# Shaping a nanobody against an Inquilinus DUF3828 protein

Our target is a DUF3828 domain-containing protein from Inquilinus, possibly just one domain of it. The site we are looking at combines a helix, several strands and the neighbouring loops, including the end of the chain.

Here is the target: MRRLLPALLLAAGIGAAAPAEAAAPACPSTDIDAFLKAFIDDVAVQRAFTAQPLHDQYVDATADPEPRPVTQMLSEPALTFPVIPTRNERATLGLEQTWLERGDQRAVLRLAKPDTDLQLTYVFRKQGCWQLVERQDDSL

And here is the starting nanobody: QLQLVESGGGLVQAGGSMRLSCAASGSISKDVMGWHRQAPGKQRELVAAIIGGDTSYDDSVKGRFTISRDNTKNTVYLQMNSLKVEDTAVYYCARGTVTSGPGGYWGQGTQVTVSS

Folding the sequences together gives this model.
């Protein structure tokens, strides 16, 4: 005799709460400068637009007989975020941005502190949207 | 692999001083070295960095904290003066930036607790 009044309320309310399935953010921009700005500021954008596995290169300072570059492929959980220095870190370290390459399908960003060995390189490729595909830490 | 071991943390009253040490297993004389901290429920933040002869500081610690390096001991220091309760965190010594992968080496951290 009692009709299912709770079911009626569920149907009315649920339509506004879209599920967070595959909550990949939309492409921030196909322009590399605007993309980079959004990418630096938002870990969700970084997670969505960083290739996994990420091609990661660094210098092994303890290698014998001398420091040498090492390459590895990183995915979560070994790949951590942020993957690129935050605005605070860029300001604190005095990092300067330079585009070493800026094409339609590939861009190469350098972040470096002038007159020091601190140098980071980020390689982006465009497949619909920009994606970080390689990171290099050439600091000693 | 380069190894970094932090020491010198503990409990200190507000207004007090503390010196953190980071012993490296190899030469760090030319490396980017930094002190980072992470308070409960907050993101890790760069506090101080030393690159060659240059030092850099987060605004929240300028004038109170000093990073230095002793290359003969392969050790980085963080001298912390005029400590505040908000300086309470786990402090990490690191080679590289916060975003360095395995090329960025991190110690296990040392707890600093500043009581009022």
């Amino acid at each position: 005799m009692r009709r299912l009044l709770p079911a009626l309320l569920l149907a009315a309310g649920i339509g506004a709460a879209a599920p967070a399935e595959a909550a990949a953010p939309a492409c921030p921009s196909t322009d590399i400068d605007a993309f980079l700005k959004a990418f630096i500021d938002d870990v969700a954008v970084q997670r969505a637009f960083t290739a996994q596995p990420l091609h990661d290169q660094y210098v092994d300072a303890t290698a014998d007989p001398e420091p040498r570059p090492v390459t590895q492929m990183l995915s979560e959980p070994a790949l951590t975020f942020p993957v690129i220095p935050t605005r605070n870190e860029r300001a604190t370290l005095g990092l300067e941005q330079t585009w070493l390459e800026r094409g339609d399908q590939r861009a190469v960003l350098r972040l470096a502190k002038p007159d020091t060995d601190l140098q980071l390189t980020y390689v982006f490729r465009k497949q619909g949207c920009w994606q970080l595909v390689e990171r290099q830490d050439d600091s000693l | 692999q380069l190894q970094l071991v932090e020491s010198g943390g503990g409990l200190v009253q507000a207004g007090g001083s503390m010196r953190l040490s980071c012993a490296a297993s190899g030469s760090i004389s030319k490396d980017v070295m930094g002190w980072h901290r992470q308070a409960p429920g907050k993101q890790r933040e760069l506090v101080a960095a030393i690159i060659g002869g240059d030092t850099s500081y987060d605004d929240s610690v300028k004038g109170r904290f000093t990073i230095s390096r002793d290359n003969t001991k392969n050790t980085v220091y963080l001298q912390m003066n005029s400590l505040k309760v908000e300086d309470t965190a786990v402090y990490y010594c690191a080679r590289g930036t916060v975003t360095s992968g395995p090329g960025g080496y991190w110690g296990q951290g040392t707890q600093v607790t500043v009581s009022s």

Numbering is sequential along each chain and follows no antibody scheme. Every structure and every verdict on binding here is computed, not measured.

At the outset, the binder's CDR1 meets the target's terminal L140, CDR2 and framework L46 cover the helix from N88 to L93, and CDR3 reaches the strand carrying R135 and D137. Each candidate is made from the best design so far, which we call the parent, and is compared with it.

## 1. D58P

We begin in CDR2, where proline replaces binder D58, a hydrogen-bond partner of target N88. The mutation is predicted to be neutral, so the parent stays. Proline only grazes target T92, while CDR3 picks up contacts with P85 and R135. The bond to N88 seems dispensable.

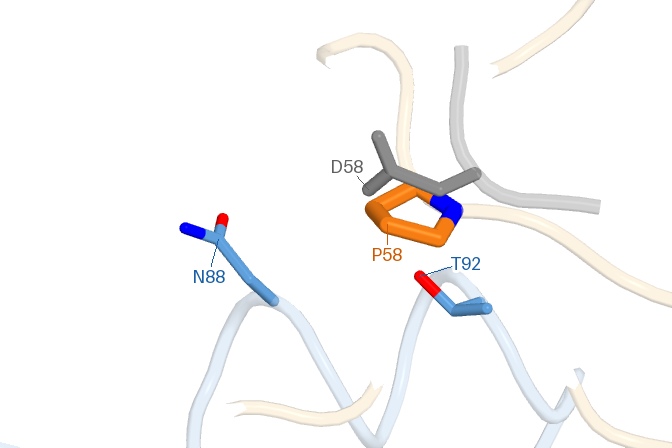
D58P beside target N88 and T92, with the old side chain gray, the new one orange and target residues blue. Here and below, any dashes link polar atoms that lie close in one sampled model; the text follows the consensus of the predictions, so the two can differ.

## 2. I51H, R95H and P102Y

Binder I51 rests against target K113 and T116, R95 hydrogen-bonds to the backbone of S139, and P102 touches L74. Changing all three comes out level in the prediction, and we keep none. The pose shifts: H51 meets target D117 and L118, Y102 meets Y58 and D137, and H95 has no stable partner. Gains may be offsetting losses.

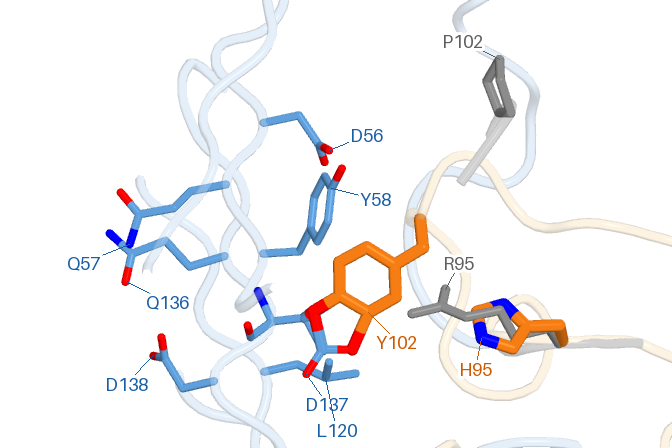
P102Y and R95H near target Y58, L120 and D137, with the old binder superimposed on the new pose.

## 3. D31L and T99S

In CDR1, D31 lies against target L140. In CDR3, T99 covers target V83, I84 and P85, and its backbone bonds to R135. This pair is predicted to be beneficial and gives us a new parent.

L31 touches both A61 and L140 on the target. S99 gives up the packing but retains the backbone bond, and binder R95 now bonds to the backbone of target V59. Leucine plausibly suits its nonpolar neighbours better than aspartate does, though we cannot separate the two mutations.

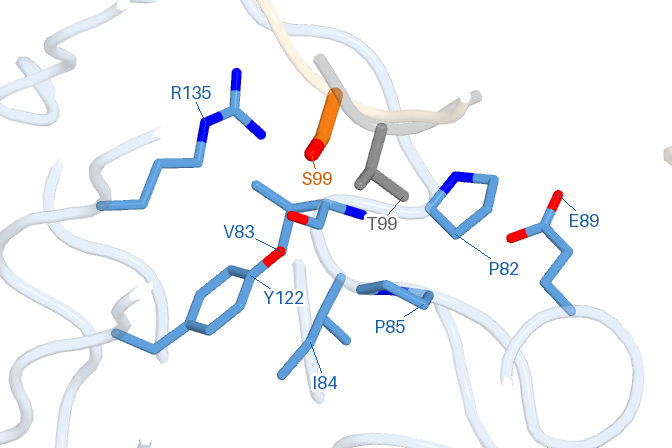
T99S with target V83, I84, P85 and R135.

## 4. T97L

Binder T97, which leans on target L93, becomes leucine. The predicted effect is negligible, and threonine stays. Leucine reaches target L118 as well, but that extra hydrophobic contact apparently adds little.

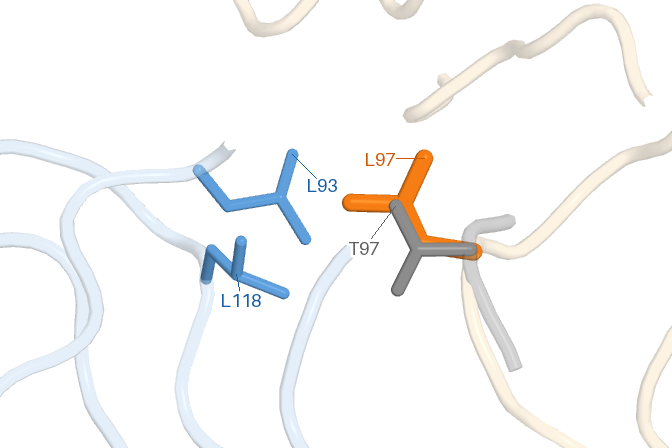
T97L beside target L93 and L118.

## 5. K30E

Now we reverse the charge of binder K30, which only brushes target L140. This is predicted to be neutral and is not kept. Glutamate skims target D117 and L140, probably too loosely for charge to matter.

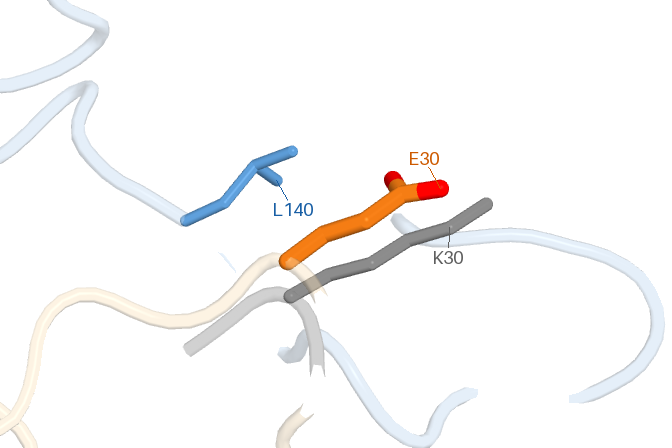
K30E near target L140.

## 6. R95Q

Glutamine replaces binder R95, which hydrogen-bonds to the backbone of target V59. The candidate comes out behind in the prediction, so arginine remains. Q95 loses the bond and makes only faint contact with target V59 and A61. The shorter side chain probably cannot span the gap. Histidine also loses a backbone bond in candidate 2, but there the other mutations and shifted pose may compensate.

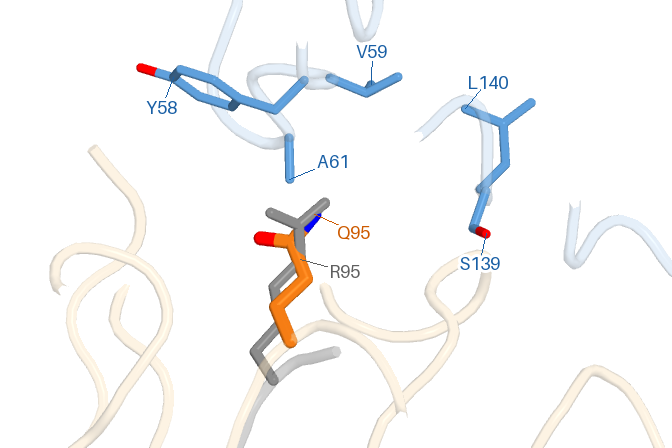
R95Q with target V59, A61, S139 and L140.

## 7. L31R and S99G

Binder L31 sits against target A61 and L140, while the backbone of S99 bonds to R135. With arginine and glycine in their places, the predicted effect is negative, and we drop both.

R31 holds on to L140 alone, G99 has no lasting contact, and binder V32 loses its backbone bond to L140. A charge beside the nonpolar patch, a floppier CDR3, or both could be responsible.

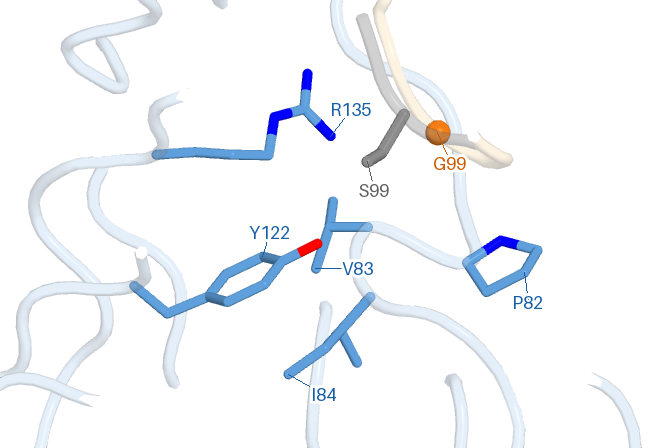
S99G near target V83, I84, Y122 and R135.

## 8. L31M and S99Y

The same binder residues, L31 on target A61 and L140 and S99 bonded to R135, become methionine and tyrosine. The prediction is a tie, and the parent stands. Methionine preserves leucine's contacts, as a similarly nonpolar residue might. Tyrosine trades the R135 bond for packing along target P82 to P85 and a hydrogen bond to E89, with no evident net gain.

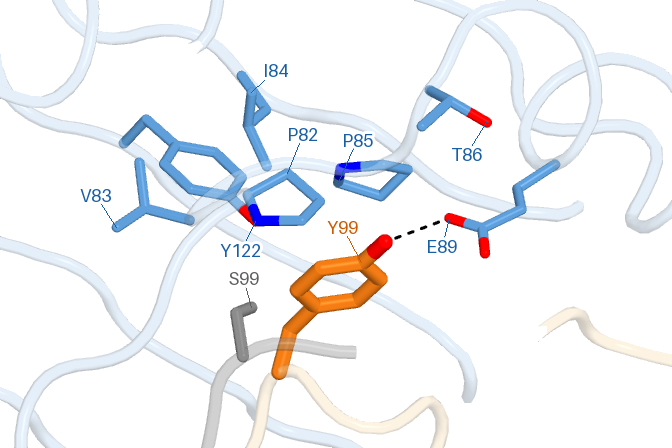
S99Y alongside target P82 to P85 and E89.

## 9. G101Y and G103I

Two CDR3 glycines, neither in regular contact with the target, receive bulky side chains. The pair is predicted to be neutral and is left behind. Y101 lies against target L120 and D137 and bonds to the latter's backbone, while I103 stays free. The contacts do not explain why this brings no benefit.

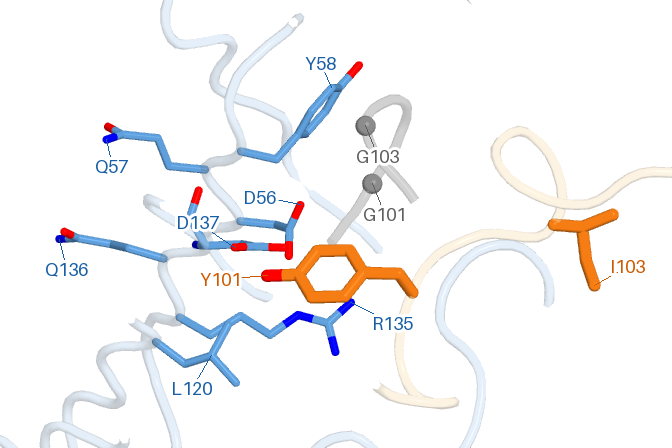
G101Y and G103I with target L120, R135 and D137, the old binder overlaid on the new pose.

## 10. G103S

Binder G103, with no settled target partner, now becomes serine. The candidate comes out even in the prediction, so glycine stays. Serine finds no partner either, suggesting that this position lies outside the interface.

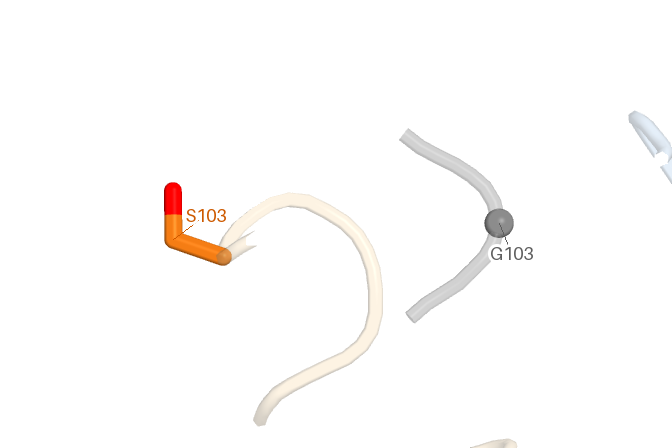
G103S with the old binder overlaid on the new pose and no target residue near enough to draw.

## 11. K30F

We return to binder K30 and its glancing contact with target L140, this time with phenylalanine. The predicted effect is neutral, and lysine remains. Like glutamate, the ring merely skirts target D117 and L140, which again suggests a peripheral position.

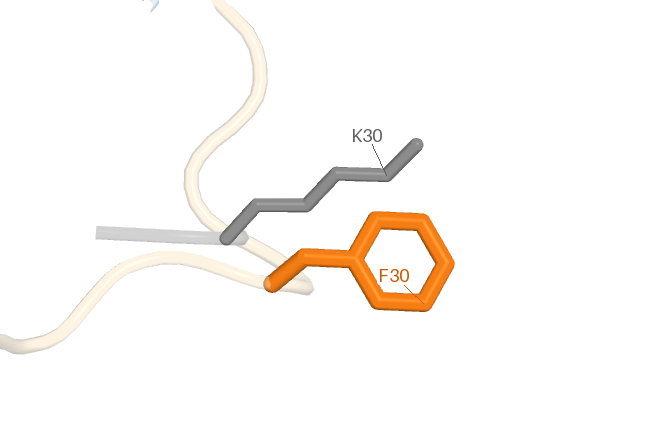
K30F, with no target residue close enough to show.

## 12. D54N, D58E and S100D

Binder D54 brushes target K113 and T116, binder D58 bonds to N88, and S100 grazes target D56 and R135. The triple mutation is predicted to be neutral, leaving the parent unchanged. All three new side chains touch the target only lightly. The N88 bond disappears and binder S56 gains one to target K113, perhaps an even exchange.

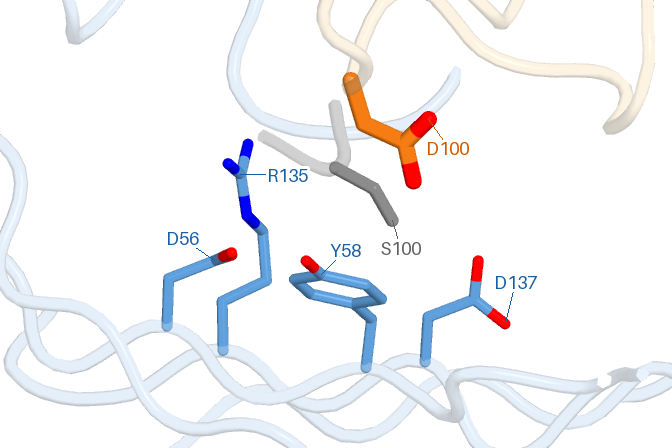
S100D near target D56, Y58, R135 and D137.

## 13. I51L, R95Y and S99T

In the parent, I51 contacts target K113 and T116, R95 bonds to V59, and S99 bonds to R135. Replacing them together is predicted to be strongly deleterious, and none is kept.

L51 retains only T116, Y95 disengages, and binder L31 loses L140. T99 recovers its packing on target V83 to P85 and adds a bond to Y122, without rescuing the candidate. Given R95Q, losing arginine is a likely contributor.

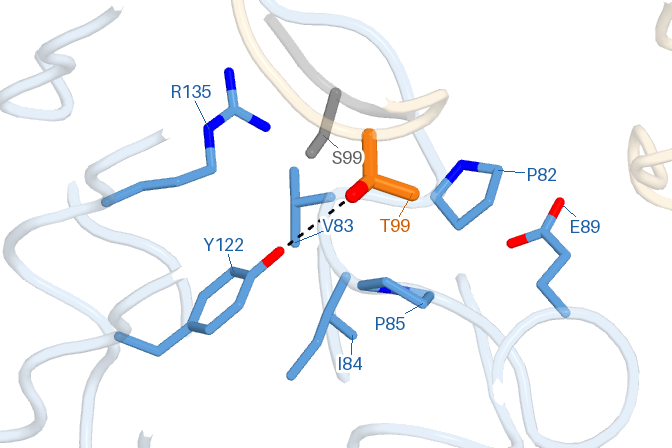
S99T with target V83, I84, P85, Y122 and R135.

## 14. G96Y

Tyrosine replaces G96, a CDR3 residue with no consistent target contact. The candidate comes out ahead in the prediction and becomes the parent.

The ring settles against E89 and L93 on the target helix, with a hydrogen bond to E89. The pose shifts, the backbone of framework L46 bonds to target N88 and T92, and binder K30 closes on L140. Tyrosine probably suits this mixed surface by offering both a nonpolar face and a hydroxyl, although the repositioning may also contribute.

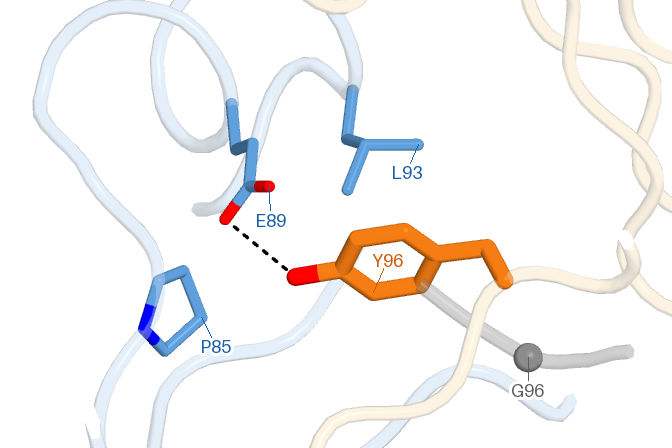
G96Y beside target P85, E89 and L93.

## 15. V32I, S56D and S100K

Binder V32 shares a backbone hydrogen bond with target L140, S56 bonds to the backbone of T92, and S100 just reaches T80. The predicted effect of mutating all three is positive, and we carry them forward.

I32 keeps the backbone bond and nestles against target L118 and S139. Binder D56 touches L93 and forms a salt bridge with target K113, while K100 has no stable contact. Fuller packing and charge pairing are both plausible reasons, but neither is tested alone.

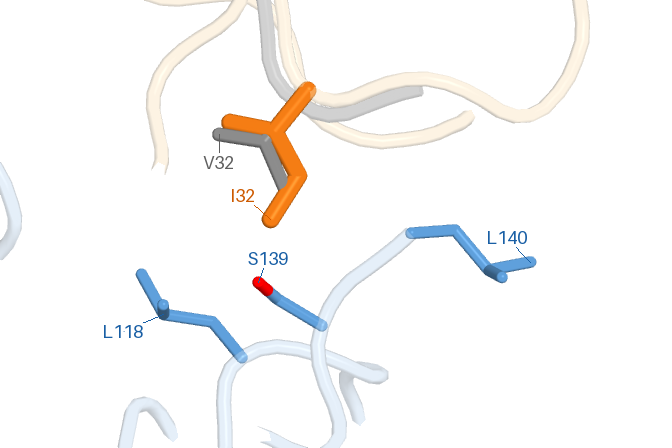
V32I with target L118, S139 and L140.

## 16. D56E

Binder D56, touching target L93 and paired with K113, is lengthened by one carbon. This is predicted to be neutral, so aspartate stays. Glutamate shifts its packing to K113 and preserves the salt bridge, suggesting that either acid can serve.

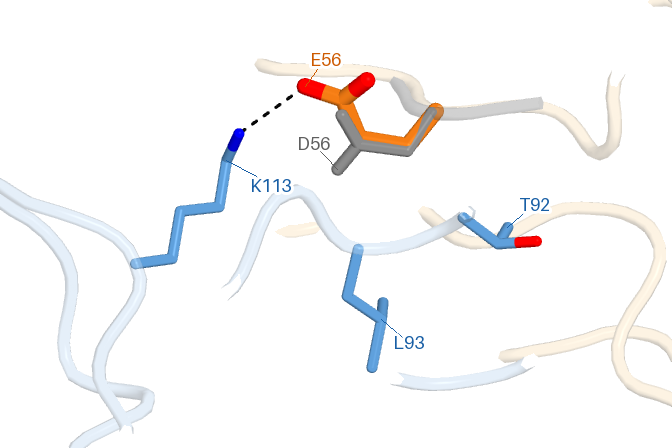
Binder D56E near target T92, L93 and K113.

## 17. I51E and R95W

Binder I51 rests on target K113 and T116, while R95 now only skims V59, A61, S139 and L140. With glutamate and tryptophan there, the candidate comes out far behind in the prediction and is discarded.

E51 sits near target D117, where like charges probably repel, and W95 finds no firm contact. Binder I32 also loses its bond to L140, and packing on target L93 and D137 thins. Either mutation could drive this disruption.

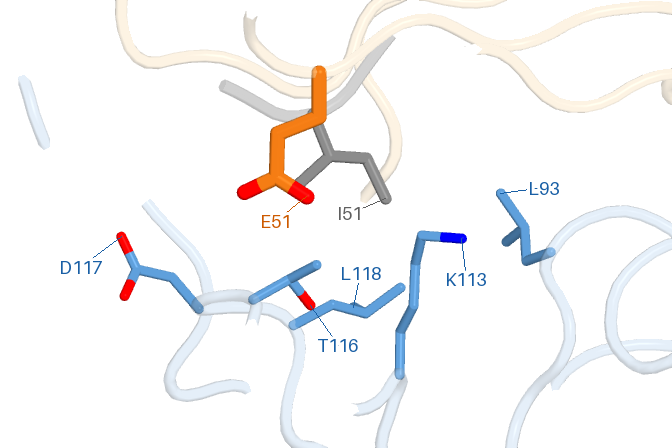
I51E among target K113, T116, D117 and L118.

## 18. L31G and S99D

Binder L31 lies against target L140, and S99 now bonds to target D56 and touches Y58. Substituting glycine and aspartate has a large negative predicted effect, so the parent stands.

G31 scarcely reaches L140, D99 loses its contacts, and binder I32 again loses its backbone bond. Glycine removes a hydrophobic side chain, and aspartate may be repelled by target D56, but we cannot apportion the damage.

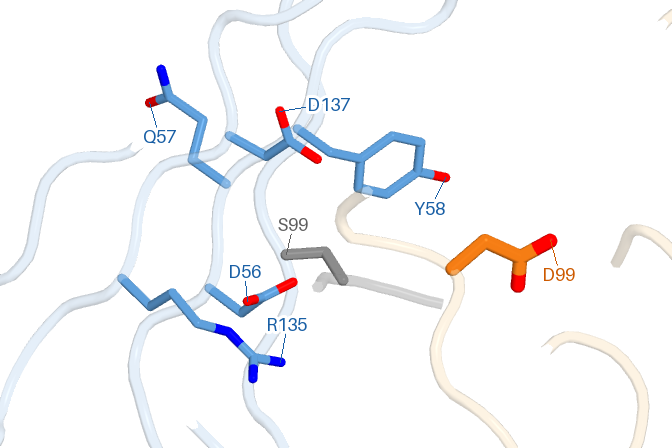
S99D near target D56, Y58, R135 and D137.

## What this target asks of a binder

The best design carries D31L, V32I, S56D, G96Y, T99S and S100K. It comes out far ahead of the start in the prediction, with a confidently modelled interface.

Here is its sequence: QLQLVESGGGLVQAGGSMRLSCAASGSISKLIMGWHRQAPGKQRELVAAIIGGDTDYDDSVKGRFTISRDNTKNTVYLQMNSLKVEDTAVYYCARYTVSKGPGGYWGQGTQVTVSS

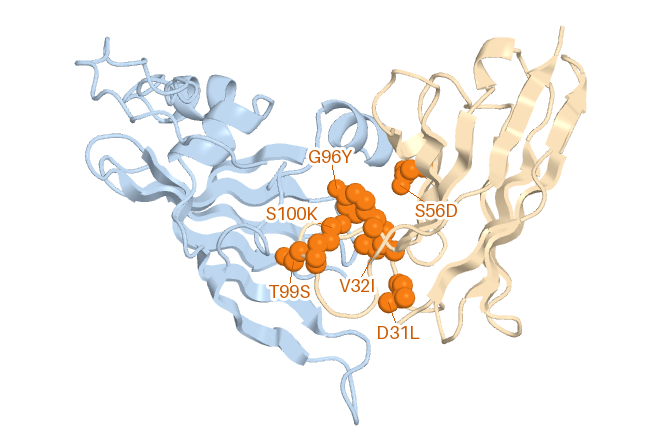
The final complex, with the target pale blue, the binder pale orange and side chains that differ from the start as orange spheres.

Around target L118 and L140, the predictions favor nonpolar side chains at binder positions 31 and 32, with the backbone bond from 32 intact. Along the target helix, they favor tyrosine at 96 alongside framework L46. Near target K113, they favor isoleucine at 51 and an acid at binder position 56.

In CDR3, T97 and V98 hydrogen-bond to the target strand carrying R135 and D137, while S99 meets target D56 and Y58. The predictions favor keeping arginine at 95 and an uncharged, hydroxyl-bearing residue at 99. The changes tried at binder positions 30, 58 and 103 make little difference.

The clearest thing to avoid is replacing R95 without compensation. Arginine or glycine at 31, an acid at 51, and glycine or aspartate at 99 are also disfavored in the predictions, though each is seen only in combination with another mutation.